Side-chain replacements in a minibinder against trehalose 6-phosphate phosphatase

The target was trehalose 6-phosphate phosphatase from Streptomyces.

Target sequence: MTSTSSLRPVRTADEELWPALRRAGSAGISPAGSQGLRALLDRPGEAVVAVDFDGTLAPVVTDPATARPLPQALAALVTLARHGVRVVIVTGRPAGYVVAAAALRNGTGAPRITVLGHYGLQRWESATGRLHTPAPHPAIDRLRRELRPLVARHGAGARIEDKAHSIGVHTRGCPDPGAALRLLEPPVRALADDLGLRVEAGRLVLEVRPHGVDKATALTGFLAERPAHAVLYAGDDLADLPVLRLLARRRAQGLPSVTVYSVPAVPDEAVPELRDHCDLRVPGPGGVAALLAVLGRGLVDRRP

Starting binder sequence: DDEDDEDDEEELIEILEIFFEALFDGEDEEKLEEIQEEYYKKLGDSENKEEYMEQFREFRAAFQELLPELLEIFRR

The predicted pose of the binder on its target:
């Protein structure tokens, strides 16, 4: 027989890892979430359906560069958009990646789809086919100017990668990359702090970018431009928790909402904060697609 | 080639619309499986095929669990 590793229960996740979800699943929509769905159906032109990409529209796959949304989820989003709902995909990925992976440029006929990429630093609109990248944070210009001499003083061989909205300092090309990183980190952090930027350390790299770049900030900005009565949000990870808080605040102000947790197949990837505070739990991207499809059918049926 | 891609997307959408109707109408398993096979054939992506087939199965199961509760909401 093959090795025991080839027999690990990954293929049977729904046999061991999903039973609690199935027992608590669709029957457990909260009363407030039910009201949010009804509000969405009643006033679709004043509704927003916002969804995360990875783990929500698209399964998480071994090579992230091959992730594509489930076609059944995309079809459902198109139906919602055609019936007046504003559809928003909110992601950390580049907007162009999502647009290509979902074939949105190919003229689906769905004029109300927006992609907020890089946590809102990029915006793509299906109605125009245009990718909007606002001017970088003003401090990036100063970072660019001041980082160059700083790196020259402290990191022979270090390379600056200017990404327009962030700047990375890479030490892999240095004679001693680890030592170069240690020498560069304190002055880079001091510069970033002075400019009101944050540093995120990675493997032989220091990435400097603005604070406050997250999915909730992206969606807040969108809703300021396109006010909505009802908002549905679906997500799967801790990065989605601030959006749940945003929608809870809106609900306290009388604006209906429904939050959907796309439950990962792997129990160790579960996020209790989402599970315990969402209105509805569904089994992964397939479950999200099913919810969207049923919702789309509800809109079609309510048009006599 | 670009024209072919657009036609493939329209065919996928049509297949999915037929599948949604069959699910909504409660068609038997044999019919659902036929449509599922046609859908997968049109998808043409072999790299993540097993994962996408699993998600299609989850989609079908979740649809059947969600439908009764959401139909109640629709009626109000």

All structures and binding outcomes described here were predicted by computation, and none was measured in an experiment.

The first candidate carried L16S, which was predicted to be strongly advantageous. Leu16, in the binder's first helix, had rested against the target's Pro71 and Gln72, and serine kept both contacts. The binder's Leu12 and Ile13 now reached that proline too, and its Glu9 formed a salt bridge with the target's Arg68. The smaller side chain probably let the helix settle closer. This became the best design so far.

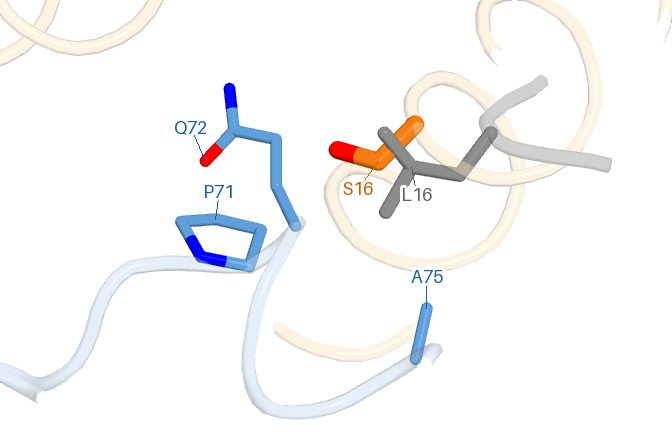
L16S beside the target's Pro71, Gln72 and Ala75, with the old side chain gray, the new one orange and target residues blue. Throughout, dashed lines are the polar contacts of just the one model drawn; some don't hold up in repeat predictions, and the text doesn't count them.

The replacement E6A was predicted to be tolerated, with no real change. Glu6, early in the first helix, had touched the target's Ala103, whereas alanine found no lasting partner. That contact appeared dispensable, but removing it brought no benefit, so the replacement was not kept.

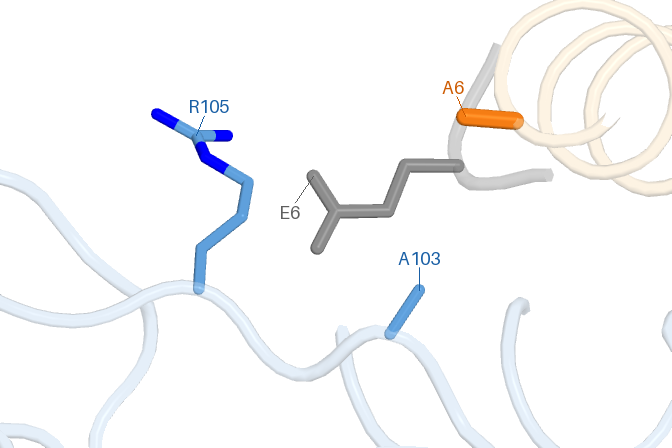
E6A near the target's Ala103 and Arg105.

Together, F24D and N48R were predicted to be severely damaging. In the first helix, Asp24 traded phenylalanine's packing against the target's Arg297 for a salt bridge. In a binder loop, Arg48 kept a hydrogen bond to the backbone of the target's Thr66, but lost asparagine's other bond to that residue and its contact with Val61. It also brought positive charge close to the target's Arg68. The binder shifted, and repulsion was a plausible cause, although neither replacement was tested alone. Both were dropped.

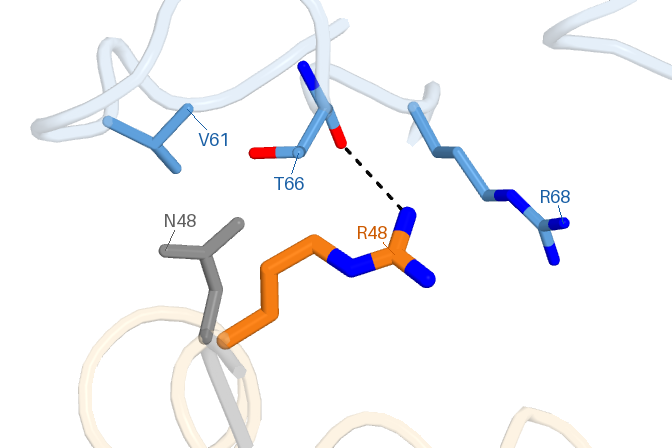
N48R with the target's Val61, Thr66 and Arg68.

For Y39Q, the prediction was also heavily damaging. Tyr39, in the second helix, had lain against the target's Pro71 and hydrogen-bonded to its Gln72. Glutamine did neither, and the binder moved, pulling its Ile13 and Ser16 off the proline. Aromatic rings stack well on proline, and glutamine presumably lacked both the flat surface and the reach. Tyrosine stayed.

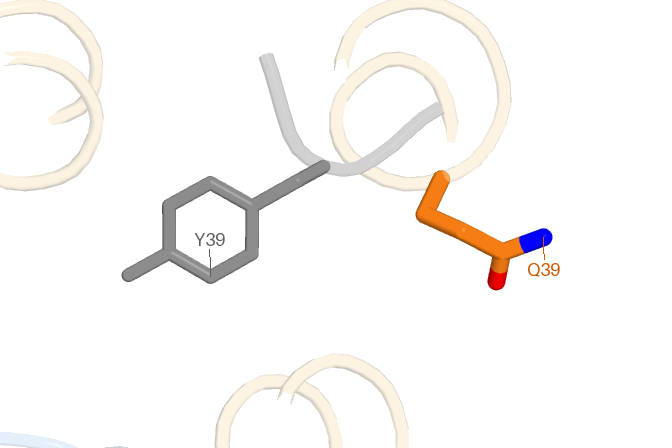
Y39Q in the superimposed binders, with no target residue near enough to draw.

The next candidate combined F20L with E51K and was predicted to be very damaging. Phe20, in the first helix, had touched the target's Ala293 and Arg297, while leucine retained only the alanine. In the third helix, Glu51 had leaned on the target's Pro59, but lysine made no steady contact. The binding position changed. Either the altered shape or the reversed charge could have been responsible, and the pair was discarded.

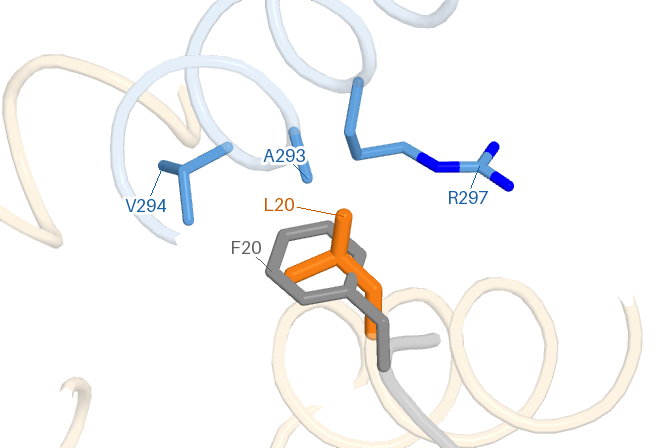
F20L near the target's Ala293, Val294 and Arg297, with the binders superimposed.

E47T was predicted to be damaging by a wide margin and was not kept. The binder's loop residue Glu47 had only grazed the target's Thr66, and threonine instead hydrogen-bonded to the backbone of the target's Val60. The binder shifted, and its Leu12 and Ile13 left the target's Pro71. The local contacts did not explain so large a penalty, but they showed that an added hydrogen bond need not improve a design.

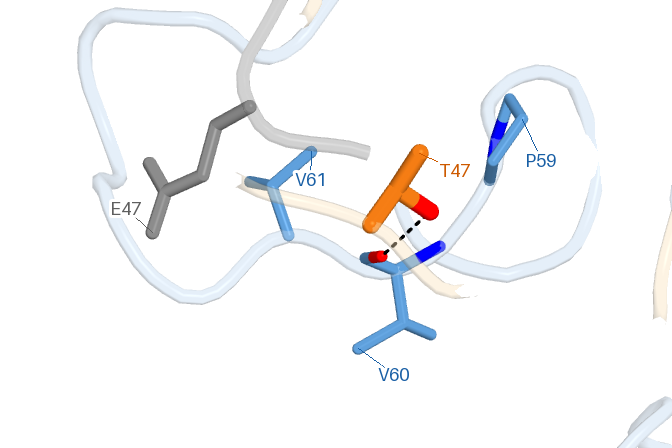
E47T near the target's Pro59, Val60 and Val61, with the binders superimposed.

A candidate with F20Y and E69P was predicted to be tolerated, leaving matters about level. Tyr20 lost phenylalanine's contacts with the target's Ala293 and Arg297. In the third helix, Pro69 gave up glutamate's salt bridge to the target's Arg22 and rested on its Trp18. Elsewhere, the binder's Ser16 gained a hydrogen bond to the target's Gln72. Gains may have offset losses, even though proline usually strains a helix. Neither replacement was adopted.

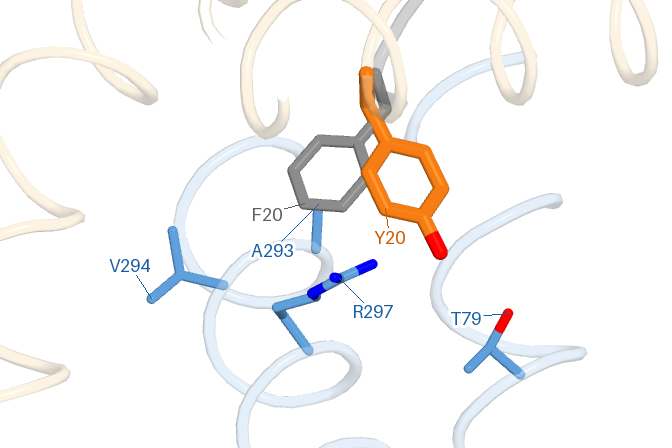
F20Y among the target's Thr79, Ala293, Val294 and Arg297.

Pairing L12R with L66N was predicted to be profoundly damaging. Leu12 had covered the target's Pro71, and Leu66, in the third helix, had sat against the target's Trp18, Ala290 and Leu291. No reliable bound arrangement emerged for the candidate, so its contacts could not be read. Charged or polar groups probably suited these nonpolar surfaces poorly, though the blame could not be divided. Both leucines remained.

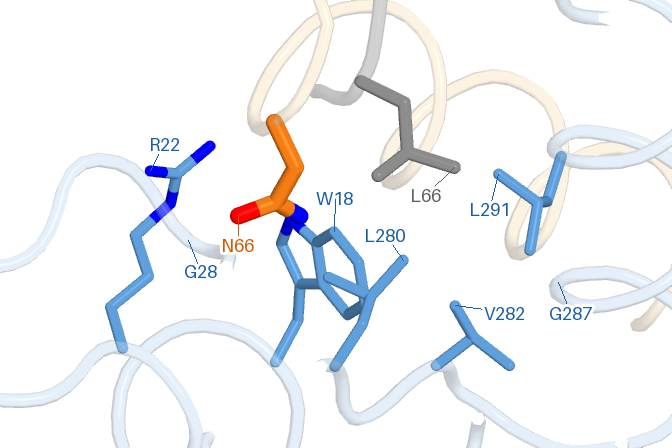
L66N overlaid on the earlier complex, near target residues including Trp18, Leu280, Val282 and Leu291.

The replacements E54D and L70Q, both in the third helix, were together predicted to be highly damaging and were rejected. Position 54 had no steady target contact with either acidic residue. Leu70 had packed against the target's Val294, a contact that glutamine lost as the binder shifted. Losing this hydrophobic pairing was the likelier cause, but aspartate is less suited to helices than glutamate and could have contributed.

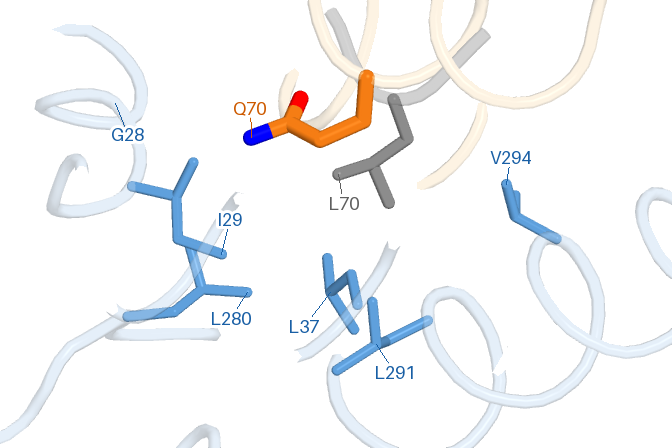
L70Q among target residues including Leu37, Leu291 and Val294.

Y52F was predicted to be sharply damaging. Tyr52, in the third helix, had fitted against the target's Pro59, Arg68 and Leu70 and hydrogen-bonded to the backbone of that arginine. Phenylalanine lost all of these and touched the target's Pro71 in a displaced complex. Since the two residues differ only by a hydroxyl, its hydrogen bond probably held the ring in place. Tyrosine was retained.

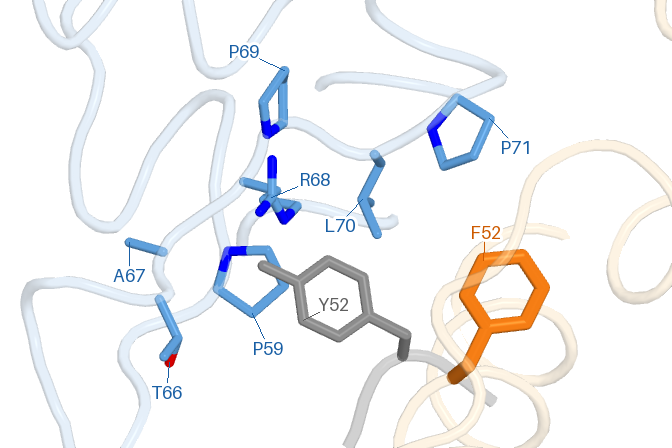
Y52F beside the target's Pro59 and the stretch from Thr66 to Pro71.

With S16F, the prediction was damaging relative to the best design so far. Serine had touched the target's Pro71 and Gln72, whereas phenylalanine met Gln72 and Ala75 and left the proline. Both leucine and phenylalanine had now fared worse than serine, suggesting that this position had little room for a bulky hydrophobic group. Ser16 stayed.

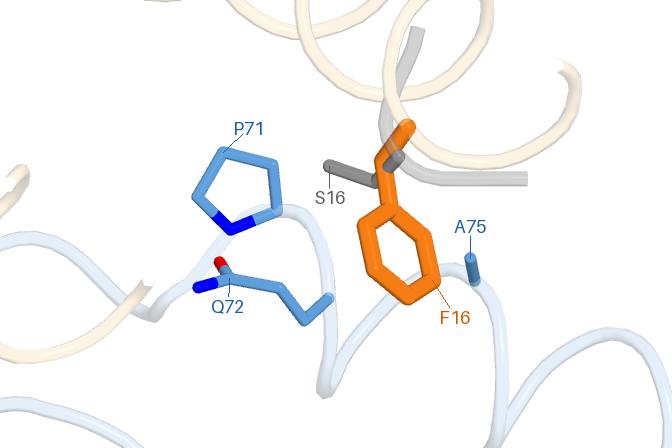
S16F with the target's Pro71, Gln72 and Ala75.

E17A was predicted to be tolerated, neither helping nor hurting appreciably. Glu17, in the first helix, had packed against the target's Ala75, which alanine only brushed. The long acidic side chain seemed to add little there, and the best design so far was unchanged.

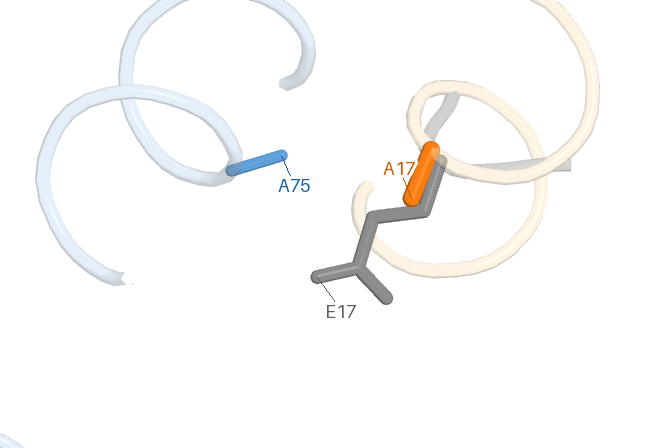
E17A opposite the target's Ala75.

The combination of I13W and F74K was predicted to be severely damaging. Ile13 had nestled against the target's Pro71, Leu74 and Ala75. The binder's Phe74, at the end of the third helix, had contacted the target's Leu41, Val294, Leu295 and Gly298, with a backbone hydrogen bond to Arg302. The candidate docked differently, with Trp13 near the target's Pro59, Pro264 and Pro285, and Lys74 against its Asp301. Excess bulk at one nonpolar site, charge at the other, or both could have disrupted the original fit. Neither replacement was kept.

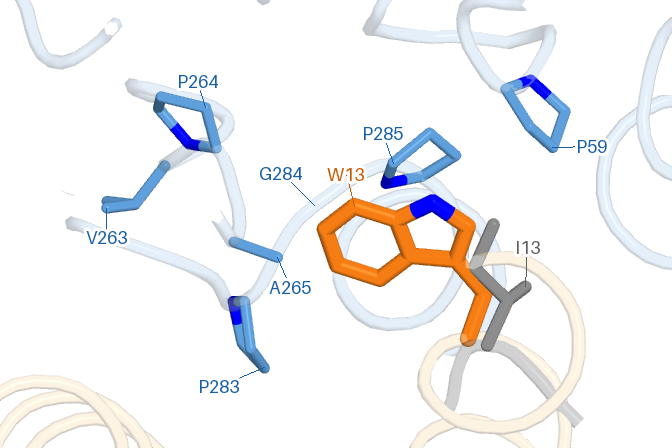
I13W near target residues including Pro59, Pro264 and Pro285, with the binders superimposed.

The prediction for E9D was that it would be tolerated, with little difference either way. Glu9 had formed a salt bridge with the target's Arg68 and touched its Ala103, while the shorter aspartate held neither contact. This suggested that the bridge was not the main reason for the earlier gain from L16S. Glutamate was left in place.

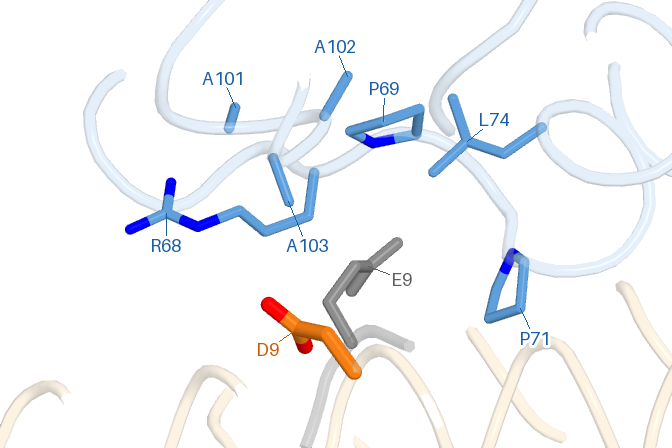
E9D near target residues including Arg68, Pro71 and Ala103.

E21A and F24A, both in the first helix, were jointly predicted to be tolerated, without a net gain. Ala21 lost glutamate's salt bridge to the target's Arg297, but the binder's Asp25 took over that role. Ala24 still touched the arginine, as phenylalanine had. Neither original side chain appeared essential, perhaps because a neighboring acid could substitute. The pair was not carried forward.

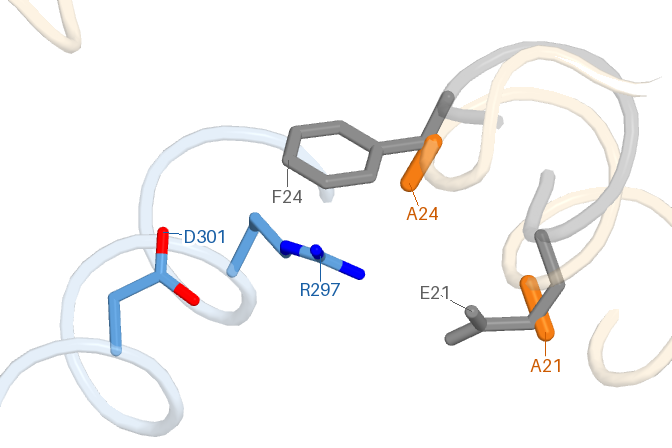
E21A and F24A beside the target's Arg297 and Asp301.

Combining F20I with F24A was predicted to be advantageous. Ile20 kept phenylalanine's contact with the target's Ala293 and let go of Arg297, while Ala24 remained against that arginine. The binder's Asp25 gained a salt bridge to it, and the binder's Ser16 hydrogen-bonded to the target's Gln72. Removing two large rings may have let the helix sit more snugly. F24A had brought no gain alongside E21A, which pointed toward a role for isoleucine, but F20I was never tested alone. Both replacements were kept.

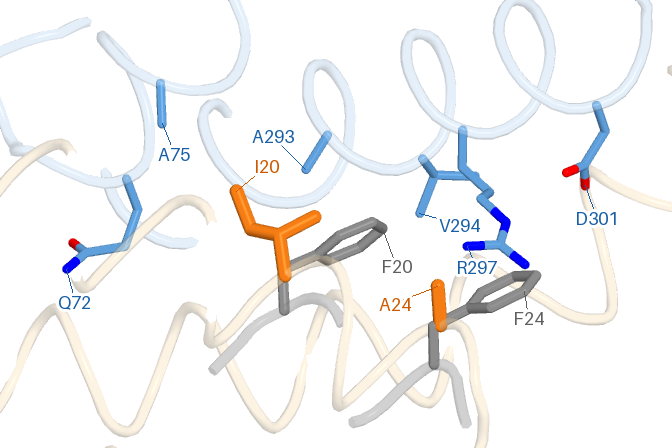
F20I and F24A among target residues including Gln72, Ala293, Val294 and Arg297.

That candidate was the best overall. It carried L16S, F20I and F24A, and was predicted to bind far better than the starting design.

Final binder sequence: DDEDDEDDEEELIEISEIFIEALADGEDEEKLEEIQEEYYKKLGDSENKEEYMEQFREFRAAFQELLPELLEIFRR

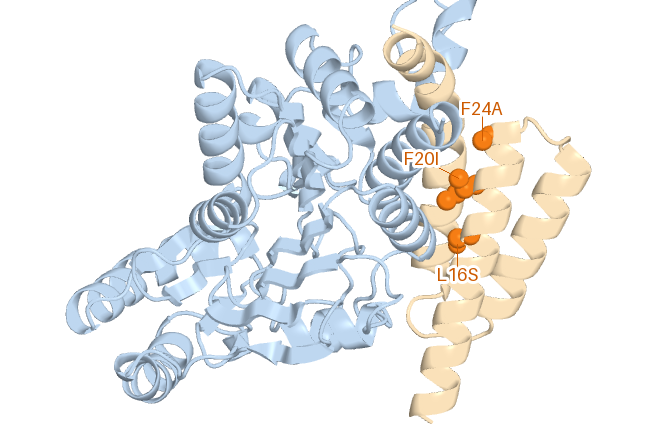
The final complex, with the target pale blue, the binder pale orange and the side chains that differ from the start shown as orange spheres.

The predictions favored a close fit around the target's Pro71 and Gln72, with a small serine at binder position 16, tyrosine at 39, and nonpolar Leu12 and Ile13 alongside. They also favored tyrosine at binder position 52, with its hydroxyl available to the backbone of the target's Arg68. Facing the target's Ala293 and Arg297, isoleucine at 20 together with alanine at 24 did better than two phenylalanines.

Along the third helix, the predictions favored keeping hydrophobic Leu66, Leu70 and Phe74 against the target surface formed by Leu41, Ala290, Leu291, Val294 and Leu295, although that evidence came from paired replacements. The binder's Phe59, Phe63 and Leu67 also packed in this region but were never varied. Acidic side chains at binder positions 6, 9, 17 and 21 appeared to matter much less.

The changes to avoid, according to these predictions, were bulk at position 16, loss of either interface tyrosine, and threonine at loop position 47. Less certainly, the predictions also argued against polar or charged groups at the hydrophobic contacts, tryptophan at 13, and a positive charge at 48 beside the target's Arg68.